Scientist: The target is Brassica SP11-910: MKSPIYTLLWVILIIVSHFQVEANTMKRCNQTFKGDCQNNGNQLCKDSYWNVLKKRAYNCTCERFDGKQRVCKCNLREC

The starting antibody Fv, numbered sequentially along its heavy (H:) and light (L:) chains, is: VH: QVQLQESGPGLVEPSGTLSLTCAVSGGSISDGYYWTWVRQTPGTGLEWIGEITAKGSADYNPSLKSRVTISVDKSKNQFSLKLSSVIAADTAAYYCARDSGPYAGFDYWGQGTLVTVSS VL: DIQMTQSPSSLSASVGDRVSITCRASQNINSDVNWYQQKPGKAPKLLINAASTLQSGVPSRVSGSGSGTDFTLTISSLQSEDFATYYCQQAHDLPLTFGQGTKVEIK

The two are predicted to dock like this:
Amino acid sequence: MKSPIYTLLWVILIIVSHFQVEANTMKRCNQTFKGDCQNNGNQLCKDSYWNVLKKRAYNCTCERFDGKQRVCKCNLREC
Amino acid sequence: QVQLQESGPGLVEPSGTLSLTCAVSGGSISDGYYWTWVRQTPGTGLEWIGEITAKGSADYNPSLKSRVTISVDKSKNQFSLKLSSVIAADTAAYYCARDSGPYAGFDYWGQGTLVTVSS
Amino acid sequence: DIQMTQSPSSLSASVGDRVSITCRASQNINSDVNWYQQKPGKAPKLLINAASTLQSGVPSRVSGSGSGTDFTLTISSLQSEDFATYYCQQAHDLPLTFGQGTKVEIK
């Protein structure tokens, strides 16, 4: 009685611990926003993520797409 | 207008669990901000512990990640900190704070509460 | 982790002096630095966001500058209420980290 239930509980704990570690990993996300990168693309990308998506973005790189759009490549928990 | 207040025991035994709650008033914890714990010692200065959103998405300092849990209770307008297996080095002033937006500046802070780990 | 190194650790100054505090990041953090003032027994108070943006209610004698790895907080004419400890904080990546602080004392 004890052994099968105990083993299952330990396996579940190990799986849950593994998922918790992965859930805390930042991802490199790409998102397009209106406007170019100007001289402050990191700040513009952080502002865009916050104002449009209500997300905190980290370590942003900004690329101009066509002078009217920016491609923001940032670290986030989830895209 | 937004006010934060820490509460919890000021003394914790070694290997025990430090448990603190931050009550938010003058605003809603669901307002889309990040809710944060920071601690301070004279020796190590200010240390970011972690942050949480109202949806329960948390990020932790890797140095504490194995021992720390931050949680949010929207119905009580509160968020909390648990730090397990405490040692003397965990003695600090603990602050809760609100993250002010895209640049991770902490614009509102609690008054702070001293937690002592004493054998 | 991104390390933030402040200098000096402390300084003594008189009312009316110009003081500068520097913060150096261990890697390029663009302009992702915030500055705080802390008085004894109180929580830190946010002064400057994103290297140079002054928070509401902060006097104009306080300013921030820099980008990349080197950042400066300047108080152009020190007042009695400016005697405190000042911290920089990087917001470029997690974990968020603070400088060790600079204590500004009355000479």
């Amino acid at each position: 009685m004890k052994s099968p239930i105990y083993t299952l509980l330990w396996v579940i704990l190990i799986i849950v611990s593994h998922f918790q570690v992965e859930a805390n990993t930042m991802k490199r996300c790409n998102q397009t926003f209106k406007g170019d990168c100007q001289n402050n693309g990191n700040q513009l990308c952080k502002d865009s993520y916050w104002n449009v998506l209500k997300k905190r973005a980290y370590n942003c790189t900004c690329e101009r797409f066509d002078g009217k759009q920016r491609v923001c490549k940032c670290n986030l928990r989830e895209c | 207008q937004v006010q934060l207040q820490e509460s919890g025991p000021g003394l914790v035994e070694p290997s025990g669990t430090l448990s603190l709650t931050c009550a938010v008033s003058g605003g809603s914890i669901s307002d889309g901000y990040y809710w944060t714990w920071v601690r301070q010692t004279p020796g190590t200065g200010l240390e970011w512990i972690g942050e949480i959103t109202a949806k329960g998405s948390a990020d932790y300092n890797p140095s504490l990640k194995s021992r720390v849990t931050i949680s949010v209770d929207k119905s009580k307008n509160q968020f909390s900190l648990k730090l397990s297996s405490v040692i003397a080095a965990d003695t600090a002033a603990y602050y809760c704070a609100r993250d002010s937006g895209p640049y991770a500046g902490f614009d509102y802070w609690g008054q702070g509460t001293l937690v002592t780990v004493s054998s | 982790d991104i390390q933030m190194t402040q200098s000096p650790s402390s300084l003594s100054a008189s009312v009316g002096d110009r003081v500068s505090i520097t913060c150096r990041a261990s890697q390029n953090i663009n302009s992702d630095v915030n500055w705080y003032q802390q008085k004894p027994g109180k929580a830190p108070k946010l002064l400057i966001n994103a290297a140079s943006t002054l928070q509401s209610g902060v006097p104009s004698r306080v300013s921030g500058s820099g980008s990349g790895t080197d950042f400066t907080l300047t108080i152009s004419s020190l007042q009695s209420e400016d005697f405190a400890t000042y911290y920089c904080q990087q917001a470029h990546d997690l974990p968020l980290t603070f400088g060790q602080g600079t204590k500004v004392e009355i000479k």

Colleague: Every structure and binding outcome here is predicted, and none is measured.

Scientist: H:Asp59 forms a salt bridge with the target's Arg77, and L:Leu94 rests against its Tyr58. Is binding predicted to improve with H:D59Q+L:L94I?

Colleague: No, it is about the same, so the starting design remains the parent sequence. Both new residues reach the target's Met26 and keep their old neighbours, perhaps offsetting the lost salt bridge.

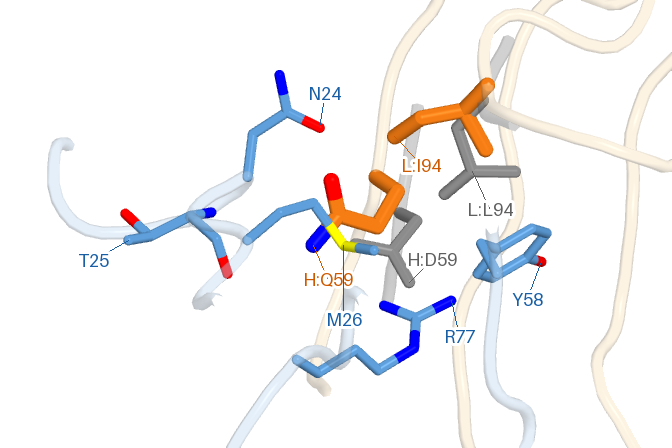
H:D59Q+L:L94I near Met26, Tyr58 and Arg77, with old side chains gray, new ones orange and target residues blue. Only one of the repeated predictions is pictured each time, with dashes for its possible hydrogen bonds; only those that persist from model to model count as bonds in the text.

Scientist: Would H:D59A alone, at that same salt bridge, be expected to bind better or worse?

Colleague: Better, and it becomes the parent sequence. Alanine still touches Arg77, and H:Tyr60 now meets the target's Asn24. The acid seems dispensable, and a small neutral residue may let the surfaces settle together.

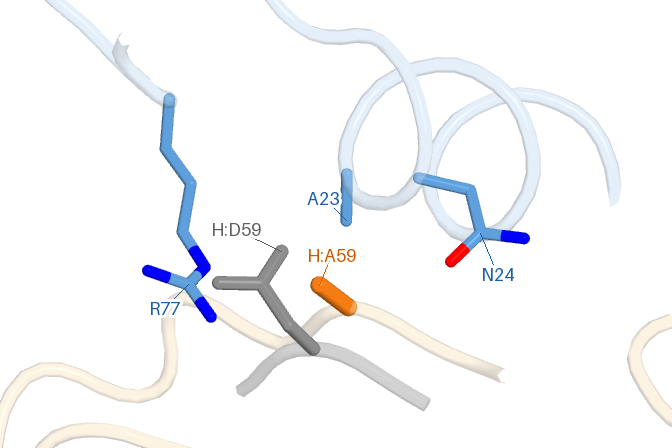
H:D59A beside the target's Asn24 and Arg77.

Scientist: Describe the predicted binding with H:Y60K, which replaces that tyrosine against Asn24.

Colleague: It binds much as the parent sequence does and is not kept. Lysine only grazes Asn24, so the ring's contact probably contributes little.

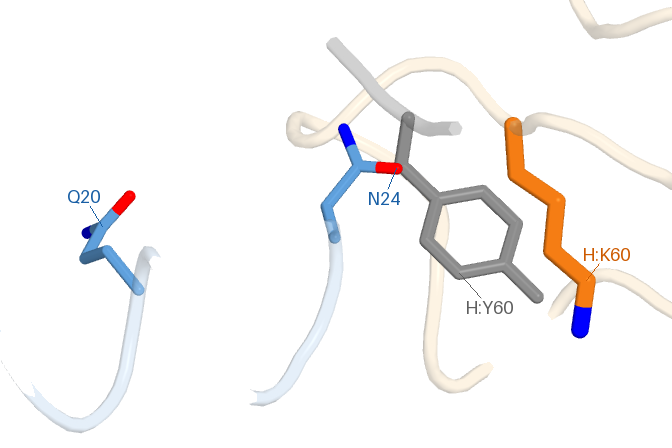
H:Y60K with the target's Gln20 and Asn24.

Scientist: H:Asp107 has no steady target contact, while L:His92 lies against the target's Asn59, hydrogen bonding through backbone and side chain. Does H:D107A+L:H92N improve predicted binding?

Colleague: Yes, and both replacements carry forward. L:Asn92 keeps the packing and backbone bond but loses the side-chain bond, and H:Ala107 makes no steady contact either. The contacts do not explain the gain.

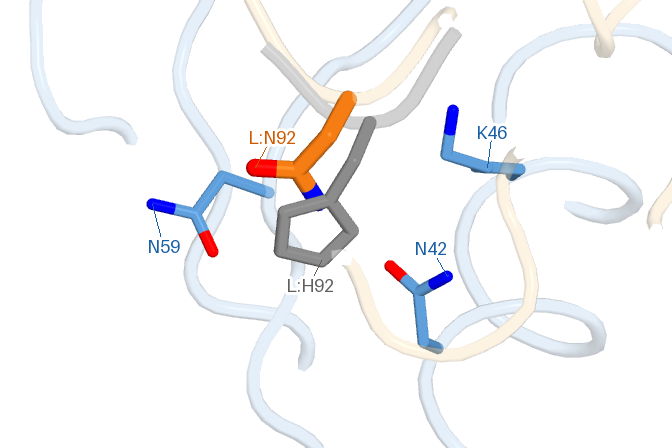
L:H92N among the target's Asn42, Lys46 and Asn59.

Scientist: H:Tyr34 sits against the target's Trp50, Arg56 and Arg77, and hydrogen bonds to the Arg56 backbone. Would H:Y34R be expected to bind better or worse?

Colleague: Worse, so tyrosine stays. Of those partners, arginine keeps only Arg56, bringing like charges together, and H:Glu51 loses its bond to Tyr58. Repulsion and the missing ring probably both hurt.

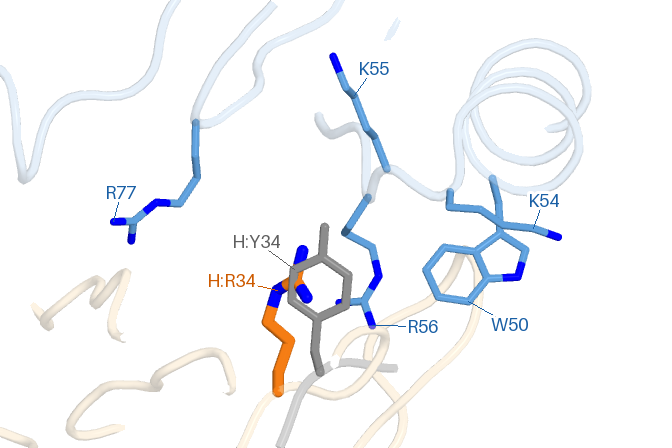
H:Y34R with the target's Trp50, Arg56 and Arg77.

Scientist: Describe the prediction for L:N92H, which restores histidine against Asn59.

Colleague: Binding is essentially unchanged, and asparagine stays. The side-chain bond to Asn59 returns without evident benefit. This suggests that the earlier gain owes more to H:D107A, perhaps through an indirect effect on its loop.

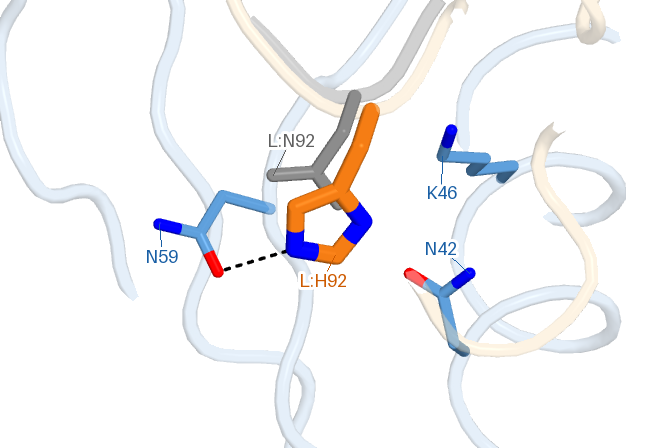
L:N92H near the target's Lys46 and Asn59.

Scientist: H:Ala58 brushes the target's Asn24 and Arg77. L:Asp32 hydrogen bonds to Asn42 and forms a salt bridge with Lys46. Is binding predicted to improve with H:A58Q+L:D32Y?

Colleague: No, it is far worse, and the pair is dropped. H:Gln58 remains peripheral. L:Tyr32 meets Gln43 and Lys46 and bonds to Asp47, but gives up the Asn42 bond and the salt bridge. That is a plausible cause, though neither replacement is isolated.

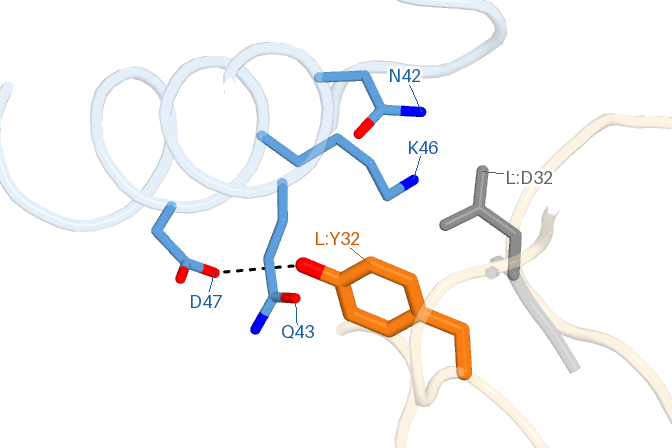
L:D32Y among the target's Asn42, Gln43, Lys46 and Asp47.

Scientist: H:Tyr34 still contacts Trp50, Arg56 and Arg77, and H:Ala104 leans on Arg56. Would H:Y34F+H:A104P be expected to bind better or worse?

Colleague: Better, giving a new parent sequence. Phenylalanine keeps all three neighbours without the hydroxyl's bond. Proline stays against Arg56, which gains a hydrogen bond from the H:Ser100 backbone. Proline may steady the heavy chain's third binding loop, CDR-H3, though the two replacements arrive together.

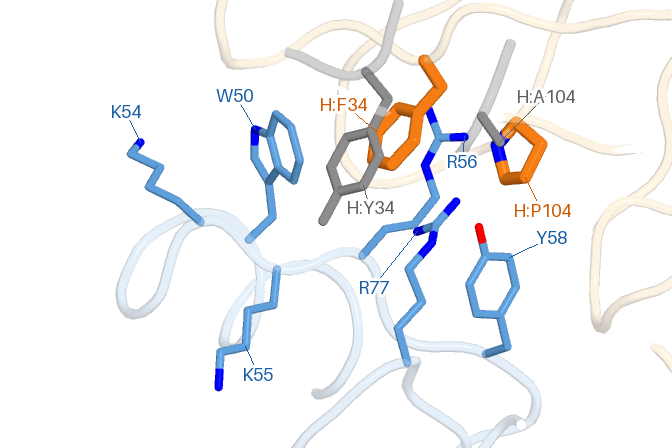
H:Y34F+H:A104P around the target's Trp50, Arg56, Tyr58 and Arg77.

Scientist: Describe the predicted binding with H:F34Y+L:N30D, which alters that ring and an asparagine resting on the target's Asn42.

Colleague: It matches the parent sequence, which stays. Tyrosine has the same neighbours as phenylalanine, and L:Asp30 adds a hydrogen bond to Asn42. The ring seems to matter more than its hydroxyl.

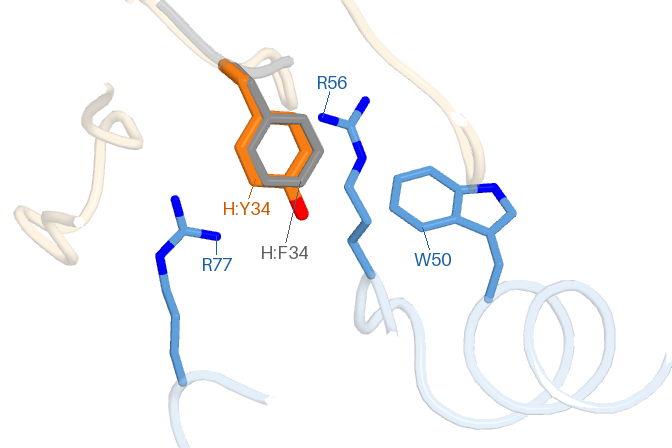
H:F34Y beside the target's Trp50, Arg56 and Arg77.

Scientist: H:Ser57 grazes Arg77, and L:Asp32 holds Asn42 and Lys46. Does H:S57W+L:D32T improve predicted binding?

Colleague: No, it is worse and is set aside. Tryptophan reaches the target's Glu78, while threonine hardly meets Lys46, although L:Asn92 picks up hydrogen bonds nearby. Both variants lacking L:Asp32 decline, suggesting that its charge matters, but each carries a second replacement.

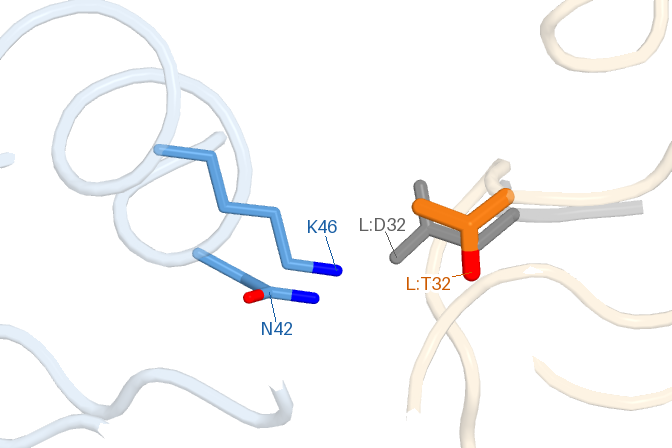
L:D32T with the target's Asn42 and Lys46.

Scientist: The H:Gly101 backbone hydrogen bonds to Arg56, and H:Pro104 lies against that arginine. Would H:G101Q+H:P104Y be expected to bind better or worse?

Colleague: Far worse, so neither is kept. Glutamine meets Trp50, and tyrosine only skims Gln43. Arg56 loses the proline contact and its bonds to positions H:100 and H:101. Larger residues probably distort the loop around it.

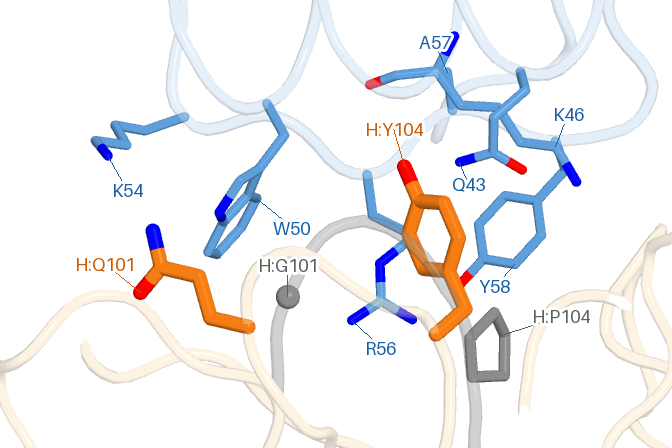
H:G101Q+H:P104Y near the target's Gln43, Trp50 and Arg56.

Scientist: H:Ala59 now touches Arg77 only lightly. Describe the prediction for H:A59N.

Colleague: Binding is level with the parent sequence, so alanine remains. Asparagine brushes Met26 and Arg77. That arginine loses its salt bridge with H:Glu51 but bonds to H:Ser57 and the H:Ala58 backbone, so it appears able to trade partners.

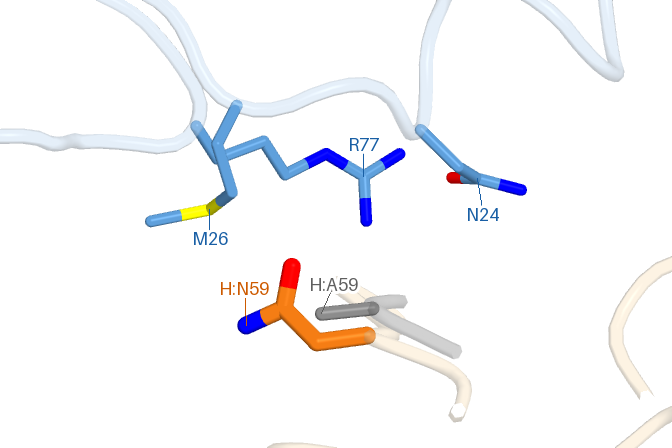
H:A59N with the target's Asn24, Met26 and Arg77.

Scientist: L:Asp93 hydrogen bonds to the target's Asn59 and Asn75. Is binding predicted to improve with L:D93L?

Colleague: No, it is about the same, and aspartate stays. Leucine lies against both asparagines while heavy-chain contacts shift. Packing may substitute for hydrogen bonds here.

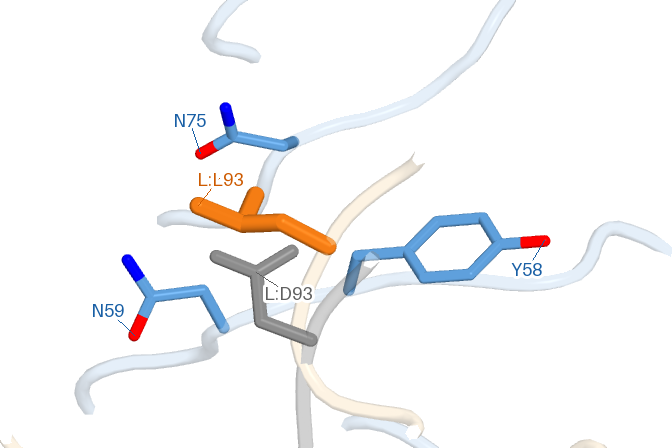
L:D93L beside the target's Tyr58, Asn59 and Asn75.

Scientist: H:Gly32 skims Trp50, and H:Pro102 rests on it. Would H:G32S+H:P102F be expected to bind better or worse?

Colleague: Far worse, and the parent sequence stands. Serine makes no steady contact. Phenylalanine still meets Trp50, but neighbouring H:Tyr103 loses its hold on Gln43 and Lys46. Losing proline may shift the loop's tip away from the target's helix.

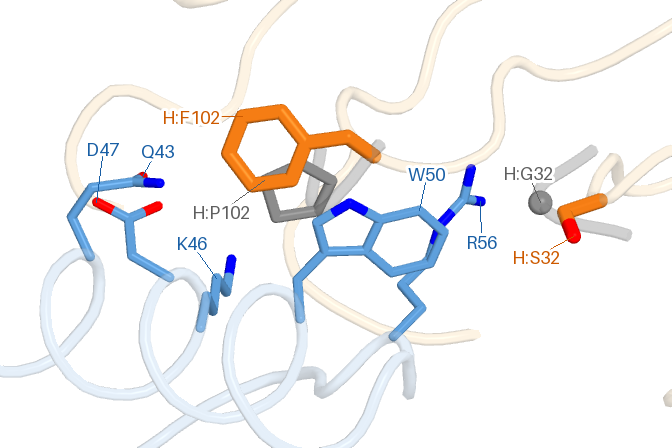
H:G32S+H:P102F near the target's Gln43, Lys46 and Trp50.

Scientist: Describe the predicted binding with H:P102A+H:P104F, replacing the prolines against Trp50 and Arg56.

Colleague: It is much weaker, so both prolines stay. Alanine retains Trp50, and phenylalanine contacts Lys46 and Arg56. Yet the H:Ser100 and H:Gly101 bonds to Arg56 disappear, as does the H:Tyr103 bond to the Gln43 backbone. Loop shape seems to count for more than added contact.

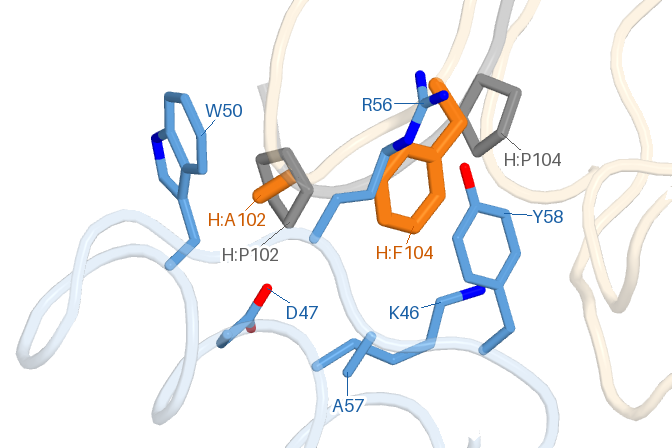
H:P102A+H:P104F with the target's Lys46, Trp50 and Arg56.

Scientist: Does H:G32I+H:G101L improve predicted binding, given that the first glycine grazes Trp50 and the second bonds to Arg56?

Colleague: No, it is worse and is dropped. Both new side chains lie against Trp50, but the Arg56 bond passes to H:Pro102, and H:Tyr103 loses its packing with Asp47. The extra bulk may push the loop out of position.

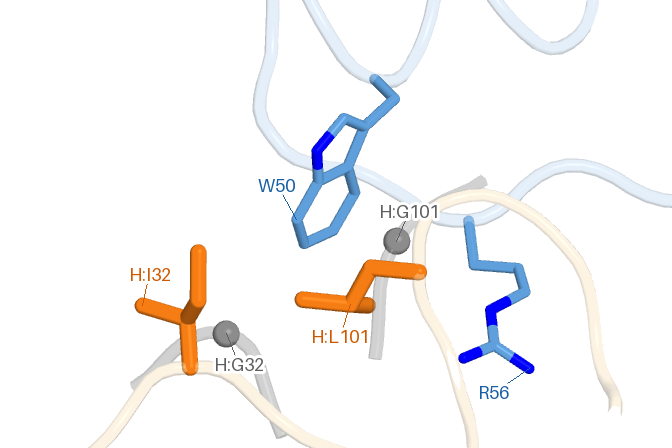
H:G32I+H:G101L with the target's Trp50 and Arg56.

Scientist: H:Ser57 lightly touches Arg77, and H:Pro102 sits on Trp50. Would H:S57Q+H:P102V be expected to bind better or worse?

Colleague: Worse, so neither carries forward. Glutamine bonds to Glu78, and valine contacts Lys46 and Trp50, but H:Tyr103 again loses packing with Asp47. Every variant replacing H:Pro102 disturbs that tyrosine, hinting that proline positions it, though none changes the proline alone.

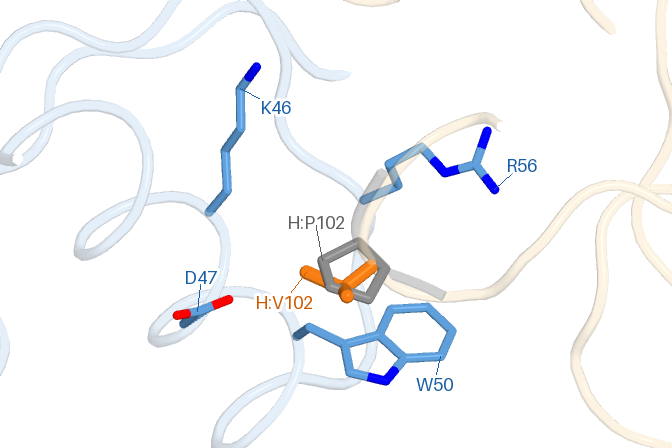
H:P102V near the target's Lys46, Asp47 and Trp50.

Scientist: Describe the prediction for H:G101V alone, at the glycine bonded to Arg56.

Colleague: It binds more weakly in the prediction, and glycine stays. Valine meets Trp50 but loses the Arg56 bond, while H:Tyr103 loses its Gln43 backbone bond and Asp47 packing. This single replacement suggests the loop needs glycine's small size or backbone freedom.

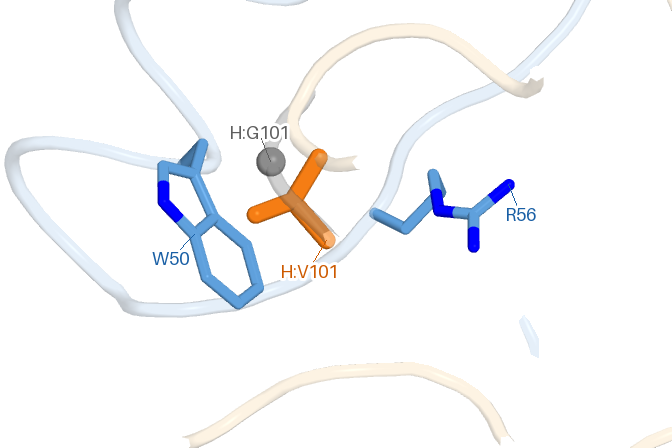
H:G101V beside the target's Trp50 and Arg56.

Scientist: Which design is best overall?

Colleague: The one carrying H:Y34F+H:D59A+H:A104P+H:D107A+L:H92N. It is predicted to bind far better than the start, with a confidently modelled interface: VH: QVQLQESGPGLVEPSGTLSLTCAVSGGSISDGYFWTWVRQTPGTGLEWIGEITAKGSAAYNPSLKSRVTISVDKSKNQFSLKLSSVIAADTAAYYCARDSGPYPGFAYWGQGTLVTVSS VL: DIQMTQSPSSLSASVGDRVSITCRASQNINSDVNWYQQKPGKAPKLLINAASTLQSGVPSRVSGSGSGTDFTLTISSLQSEDFATYYCQQANDLPLTFGQGTKVEIK

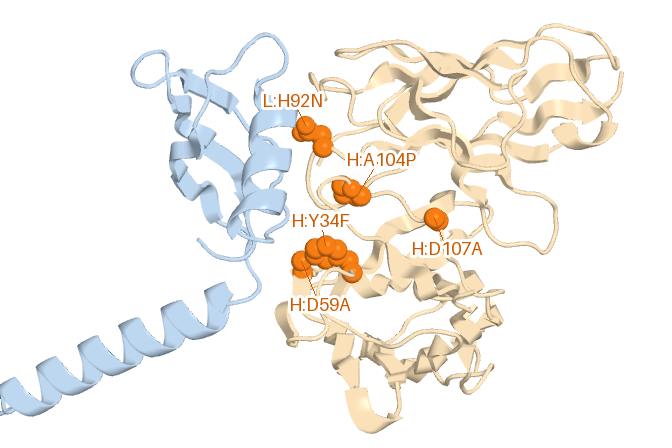
The final complex, with the target pale blue, the binder pale orange and side chains differing from the start as orange spheres.

Scientist: What does this target want from a binder?

Colleague: The predictions favor a CDR-H3 shaped around the target's Arg56 and Trp50. H:Asp99 pairs with the arginine, the H:Ser100 and H:Gly101 backbones bond to it, and prolines at H:102 and H:104 flank H:Tyr103, which lies along Gln43, Lys46 and Asp47. They also favor an uncharged aromatic ring at H:34, an acid at L:32 facing Lys46, a small neutral residue at H:59, and probably alanine at H:107. Positions H:60, L:92 and L:93 tolerate the alternatives tried.

They disfavor a positive charge at H:34 and replacing H:Gly101. On the evidence of paired replacements, they also disfavor losing L:Asp32 or H:Pro102, or putting an aromatic ring at H:104. Extra contact with Trp50 does not appear to repay disturbing the loop.